Antibody substitutions against a YCII-related domain protein

The target is a YCII-related domain-containing protein from Micrococcales, possibly a single domain of it. The binding site combines a helical surface rich in charged side chains with neighbouring strands.

Target sequence: MAQEYVVLLHGDERVWAEAEEAARATAYAAHGRFVEQCEERGHTITGGAELAPAGTSLLVRVPEVGGAPVVTDGPFLETVEQLGGYYQVRTDDVHDLARLVAGLLLGPEDGTVEIRPVVTEGETEAAGADVAARATADA

Starting antibody Fv: VH: QVQLLESGAELARPGASVKLSCKASGYFFLFAPIQWVRQRPGQGLEWIGAIIPYGGFSRYSQKFKGKATLTADTSSSTASMQLSSLASEDSAVYYCARGVDAPSYWGQGTSVTVSS VL: DIQMTQSPSSLSASLGGKVTITCKANQDIDGNLAWYQHKPGKGPRLLIYYADTLKSGISSRFSGSGSGRDYSFSISNLEPEDAATYYCLQYGIIPFTFGGGTKLEIK

Predicted complex (target, then binder):
Amino acid sequence: MAQEYVVLLHGDERVWAEAEEAARATAYAAHGRFVEQCEERGHTITGGAELAPAGTSLLVRVPEVGGAPVVTDGPFLETVEQLGGYYQVRTDDVHDLARLVAGLLLGPEDGTVEIRPVVTEGETEAAGADVAARATADA
Amino acid sequence: QVQLLESGAELARPGASVKLSCKASGYFFLFAPIQWVRQRPGQGLEWIGAIIPYGGFSRYSQKFKGKATLTADTSSSTASMQLSSLASEDSAVYYCARGVDAPSYWGQGTSVTVSS
Amino acid sequence: DIQMTQSPSSLSASLGGKVTITCKANQDIDGNLAWYQHKPGKGPRLLIYYADTLKSGISSRFSGSGSGRDYSFSISNLEPEDAATYYCLQYGIIPFTFGGGTKLEIK
């Protein structure tokens, strides 16, 4: 059964912003190749987008229970690498997907790609049932 | 499934312009390039150019610079080619195809006929 | 631009036989060579890419080989449906260029 994952693309926003048009075109071509390779190898891309710079995000917190929200500008973390894009991918072979993702890391910016599984409804139900079973057994 | 649906046949007079469209479905449109190829009557295939839909980066065969203009609308998943200053030698079947390298999926072709 | 010399320009062969078509580039294209089947009224169909890799869903009766400037394409156990025009395409150097085509007739 295929599992859904989110592919999180982290990179140095300054390097990307300063890249020349030819370097940007090369990077987008690598993404095109990634899309085609996913199709050929049975990885289904169900969504994705390039994100605006992290400084354009809104951070929302409620510091006190029942209190008013506090809204500030990003980034969430003060790091060199920021989340710059993502894909949603369904696959039954995440390790093969990881090999294809490596092709995205040959661009002008240093970056890291994180592949994180999406929690499925069956996994949520199994975890809840296991907790309940342990609780009743202890009694 | 990947599908490329091209616009219908065009009849044009010399000197006019036409805009051919290629509607993509069944895949993640933004980064996979759309390439354009033509075949004149009795001739082989000729590569025209390619466009990456996201960002609009394009490349053209030298023969078609100034003749063809490639665009893409990511919100409608549609790539377009405008042919300007049409002449009789532009009468051909025009194909769109998807691929960063060798294109793997092709439209059905759009016939363009230029006559006085 | 890269010039692709495709040979022969036409070919006639019997059912169940084997044919071979060649393409020669005027520069090294590093295996970036594809083979297409084209029938009237339809878009071209990709058969082989990167010189020798069979496209998913394409019969293993089709095969490709070659490197550098010299490439070959073969169809074995010919079937009536193989009657078509075949093209090579180099995609190693922009602009991409097609060979002149080979019209295959099945007799």

Antibody residues are marked HC (heavy chain) or LC (light chain) and numbered sequentially along each chain; unmarked residues belong to the target. All structures and outcomes here are computed, so experiments might tell a different story.

1. The first round changes HC Phe31 to Tyr and HC Tyr54 to Gln, and predicted affinity increases. In CDR-H1, the new tyrosine keeps the ring contacts with target Tyr28, His31 and Tyr87. In CDR-H2, glutamine gives up packing against Glu50 but still hydrogen-bonds to it and touches Tyr28, while HC Phe57 gains contact with Arg24. Neither substitution can be credited alone, and both enter the working design.

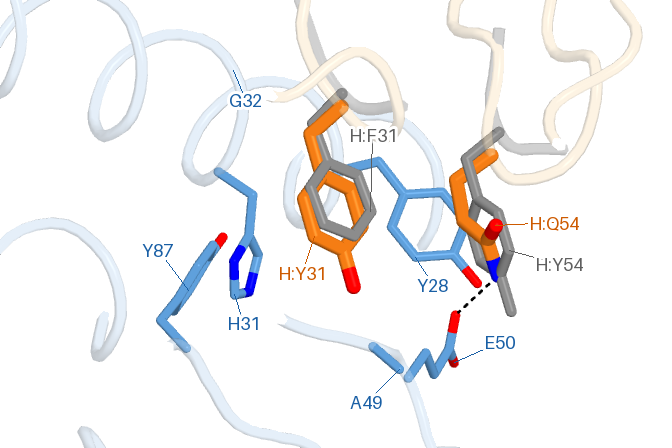
HC Phe31 to Tyr and HC Tyr54 to Gln, with old side chains gray, new ones orange, and target residues including Tyr28, His31, Glu50 and Tyr87 blue. In every panel, a dashed line is a polar contact in that particular model; the text counts only contacts that most of the models share.

2. HC Asp101 to Asn comes out behind in the prediction. This CDR-H3 aspartate forms a salt bridge with Arg33, whereas asparagine finds no lasting partner. The two are similar in size, so the lost charge is the likely cause.

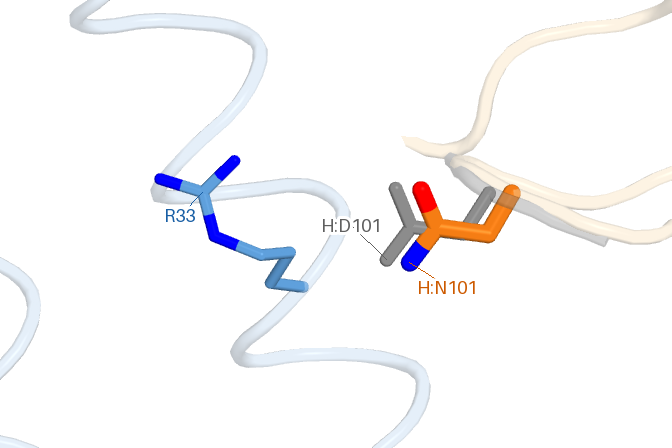
HC Asp101 to Asn, beside target Arg33.

3. With HC Phe57 to Leu and HC Arg98 to Met, predicted affinity decreases sharply. The phenylalanine lies against Glu21, Arg24, Ala25 and Tyr28, and the arginine pairs with Glu39. The variant cannot be placed reliably on the target, so its contacts are unknown. Losing the salt bridge is a plausible cost, but the two effects cannot be separated.

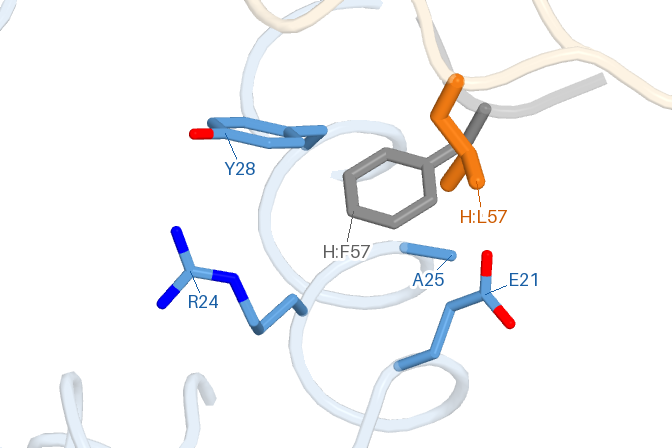
HC Phe57 to Leu, with target Glu21, Arg24, Ala25 and Tyr28.

4. HC Phe57 to Ile plus HC Val100 to Thr comes out far ahead in the prediction. Isoleucine covers the same residues as the ring it replaces. Threonine keeps valine's backbone hydrogen bond to Glu36 and adds one through its hydroxyl, while packing shifts from Gly32, Arg33 and Glu36 to Ala29 and Arg33. HC Arg59 also gains a salt bridge with Glu21. The added polar pairings may explain the joint gain, and both substitutions are kept.

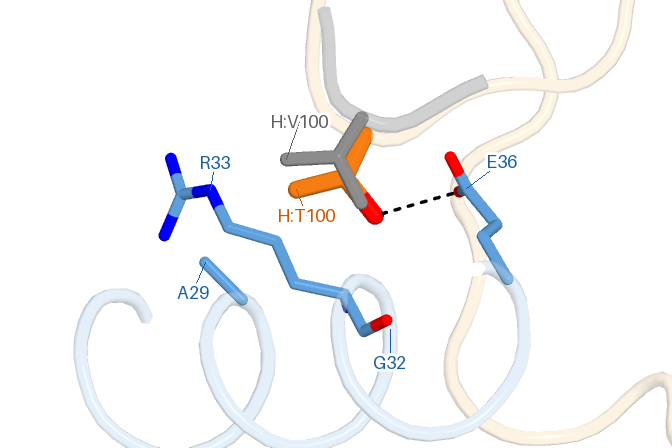
HC Val100 to Thr, with target Ala29, Gly32, Arg33 and Glu36.

5. This round pairs HC Phe28 to Leu with HC Leu30 to Phe, and predicted affinity decreases. HC Phe28 rests on a largely nonpolar patch of Val35, Ile45, Gly47, Gly48 and Tyr87; leucine no longer reaches Val35 or Gly48. HC Phe30 settles against Gly48 and Ala49, where its predecessor only grazes Ala49 and Glu50. A backbone hydrogen bond appears from LC Ser56 to Glu40, but the HC Arg59 salt bridge goes. The gains apparently fail to cover the losses.

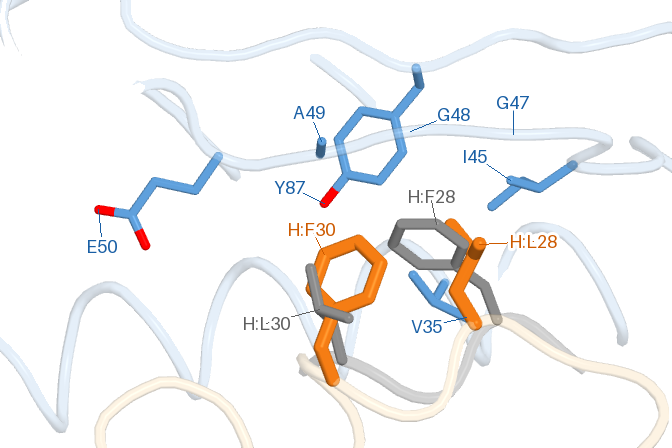
HC Phe28 to Leu and HC Leu30 to Phe, near target Val35, Ile45, Gly48, Ala49 and Tyr87.

6. Changing HC Ile52 to Tyr puts the variant far behind in the prediction. Contact at this CDR-H2 position moves from Ala25 and Tyr28 to Tyr28 and Ala29. Although HC Leu30 picks up Ala49, both HC Ile57 and HC Arg59 lose Glu21, suggesting that the bulky ring displaces the loop along the helix.

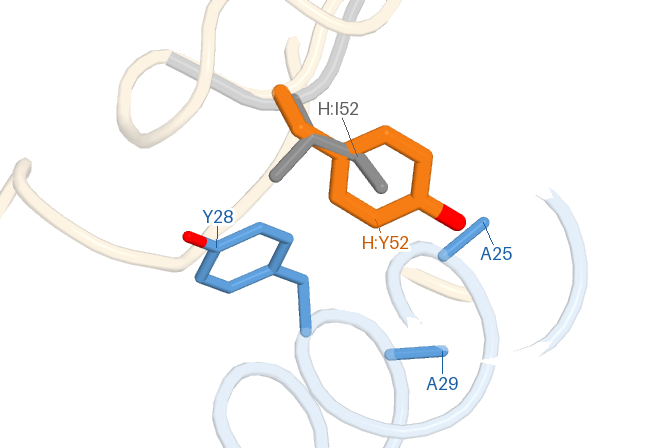
HC Ile52 to Tyr, with target Ala25, Tyr28 and Ala29.

7. HC Gln54 to Arg and HC Asp101 to Glu together bring a large decrease in predicted affinity. Arginine makes a salt bridge with Glu50 and a hydrogen bond to Tyr28, but sits near the similarly charged Arg24. Glutamate, longer than aspartate, loses the bridge to Arg33. Despite new hydrogen bonds elsewhere, HC Phe28 loses Ile45 and Gly47, and HC Ile57 loses Arg24. Repulsion and poorer fit may both contribute.

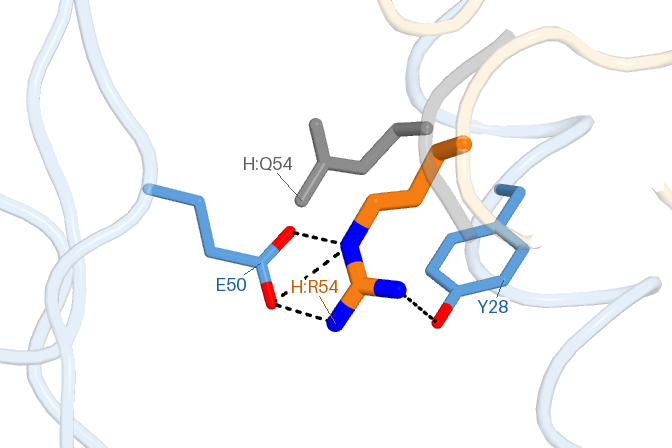
HC Gln54 to Arg, beside target Tyr28 and Glu50.

8. With HC Ala32 to Val, predicted affinity increases. Alanine only brushes Gly32 and Glu36, while valine packs against Val35 and Glu36, probably filling spare room between CDR-H1 and the helix. HC Arg98 also gains a salt bridge with Glu36. Valine joins the working design.

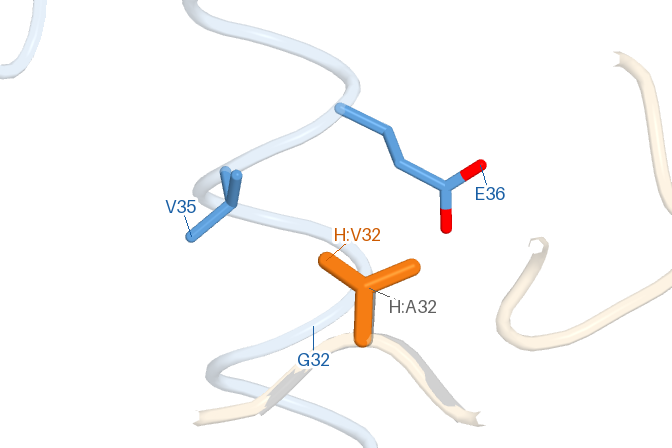
HC Ala32 to Val, with target Gly32, Val35 and Glu36.

9. HC Val32 to Asn comes out far behind in the prediction. Asparagine retains valine's contacts and adds hydrogen bonds to Glu36 and the Gly32 backbone, but HC Arg98 loses its bridge to Glu36. The new bonds probably cannot repay that loss and the cost of stripping water from an amide.

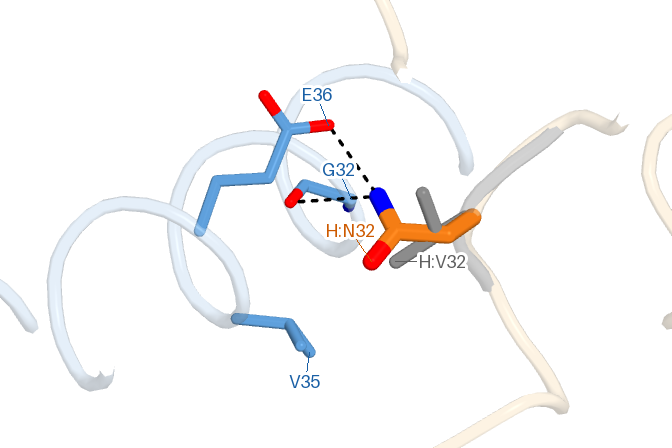
HC Val32 to Asn, with target Gly32, Val35 and Glu36.

10. Shortening HC Ile52 to Val leaves predicted affinity about the same. Valine holds on to Tyr28 and gives up Ala25, so the latter contact seems to matter little. The working design keeps isoleucine.

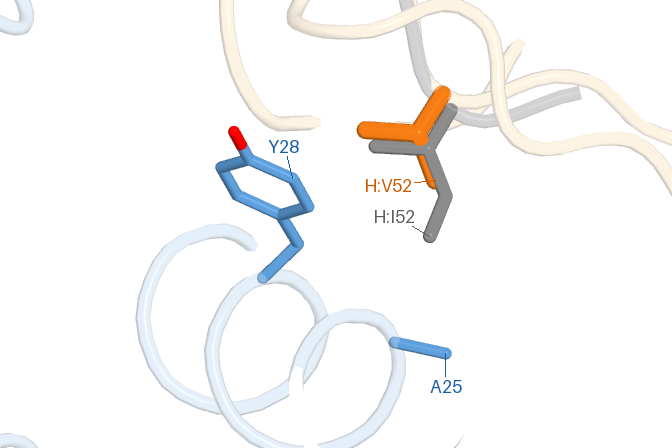
HC Ile52 to Val, beside target Ala25 and Tyr28.

11. When HC Phe28 to Trp is combined with HC Arg98 to Ile, predicted affinity decreases steeply. Tryptophan touches the same patch as phenylalanine. Isoleucine makes no stable contact in place of the bridges to Glu36 and Glu39, and HC Thr100 loses a hydrogen bond to the Arg33 backbone. The contacts point toward the missing arginine, though tryptophan may carry its own cost.

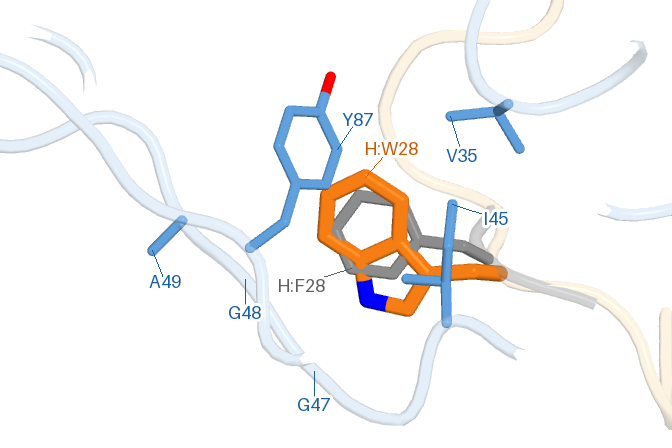
HC Phe28 to Trp, near target Val35, Ile45, Gly47, Gly48 and Tyr87.

12. HC Gly99 to Lys comes out behind in the prediction. Glycine hardly meets Glu36, whereas lysine forms salt bridges with it and Glu40. However, HC Val32 loses Glu36, and HC Thr100 loses both Ala29 and its bond to the Arg33 backbone. Fitting a long side chain here seems to disturb its neighbours.

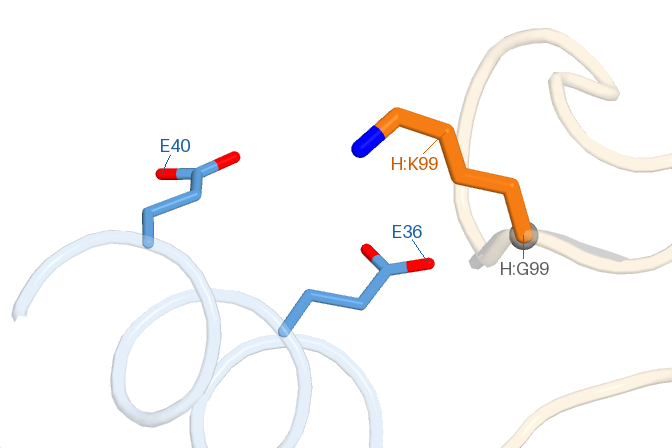
HC Gly99 to Lys, with target Glu36 and Glu40.

13. On changing HC Phe28 to Tyr, predicted affinity decreases. The ring keeps most of its packing but loses Gly47, and hydrogen bonds form to the backbone of Gly48 and Ala49. Accommodating the hydroxyl in this nonpolar patch may cost more than those bonds return.

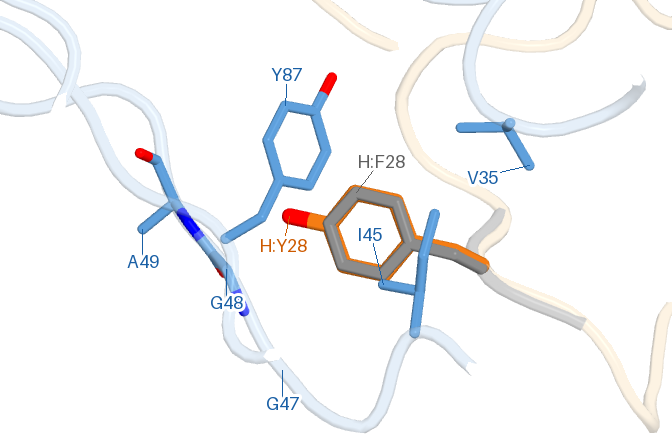
HC Phe28 to Tyr, near target Val35, Ile45, Gly47, Gly48, Ala49 and Tyr87.

14. LC Tyr49 to Phe leaves the prediction essentially unchanged. This framework tyrosine only skims Glu40, and phenylalanine has no persistent contact, which fits a peripheral position. The substitution is not kept.

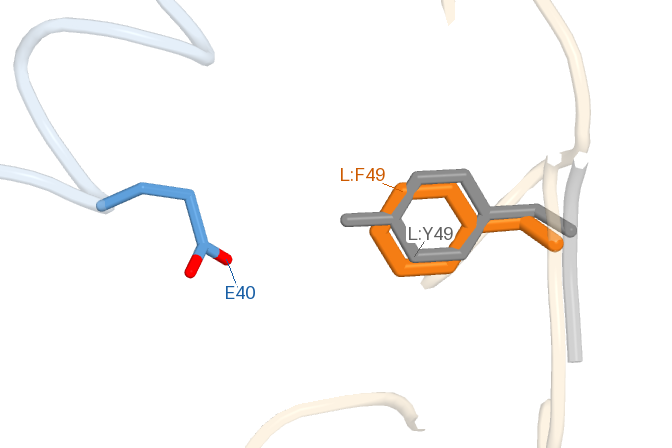
LC Tyr49 to Phe, beside target Glu40.

The best design is the one from round 8, carrying HC Tyr31, HC Val32, HC Gln54, HC Ile57 and HC Thr100. It comes out far ahead of the start in the prediction, with a confidently modelled interface.

Final design: VH: QVQLLESGAELARPGASVKLSCKASGYFFLYVPIQWVRQRPGQGLEWIGAIIPQGGISRYSQKFKGKATLTADTSSSTASMQLSSLASEDSAVYYCARGTDAPSYWGQGTSVTVSS VL: DIQMTQSPSSLSASLGGKVTITCKANQDIDGNLAWYQHKPGKGPRLLIYYADTLKSGISSRFSGSGSGRDYSFSISNLEPEDAATYYCLQYGIIPFTFGGGTKLEIK

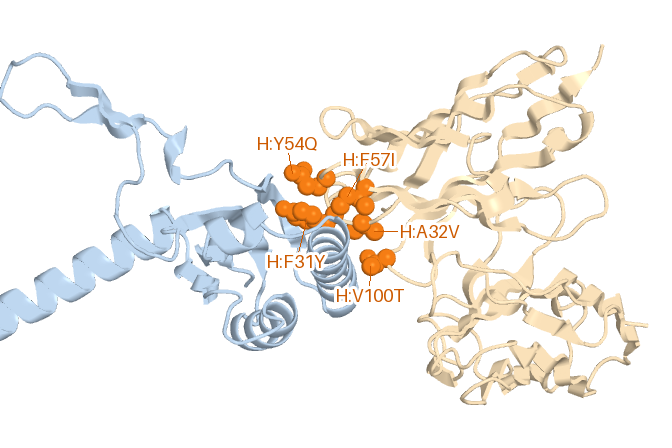
The final complex, with the target pale blue, the binder pale orange and side chains that differ from the start as orange spheres.

The predictions favor an interface carried by the heavy chain. In CDR-H1, that means HC Phe28 on the nonpolar patch, an aromatic ring at HC position 31 against Tyr28, His31 and Tyr87, and compact, nonpolar HC Val32. In CDR-H2, isoleucine or valine suits HC position 52. HC Gln54 at Glu50 and HC Ile57 along the helix also fit, though each arrives with another substitution.

Along the charged helix, the predictions favor complementary partners: HC Arg59 for Glu21, HC Arg98 for Glu36 and Glu39, HC Asp101 for Arg33, and the HC Thr100 hydroxyl for Glu36. They disfavor bulk at HC positions 52 and 99, added polarity at HC positions 28 and 32, and the variants that replace HC Arg98 or HC Asp101. An extra hydrogen bond or salt bridge is not expected to help here when it costs existing contacts.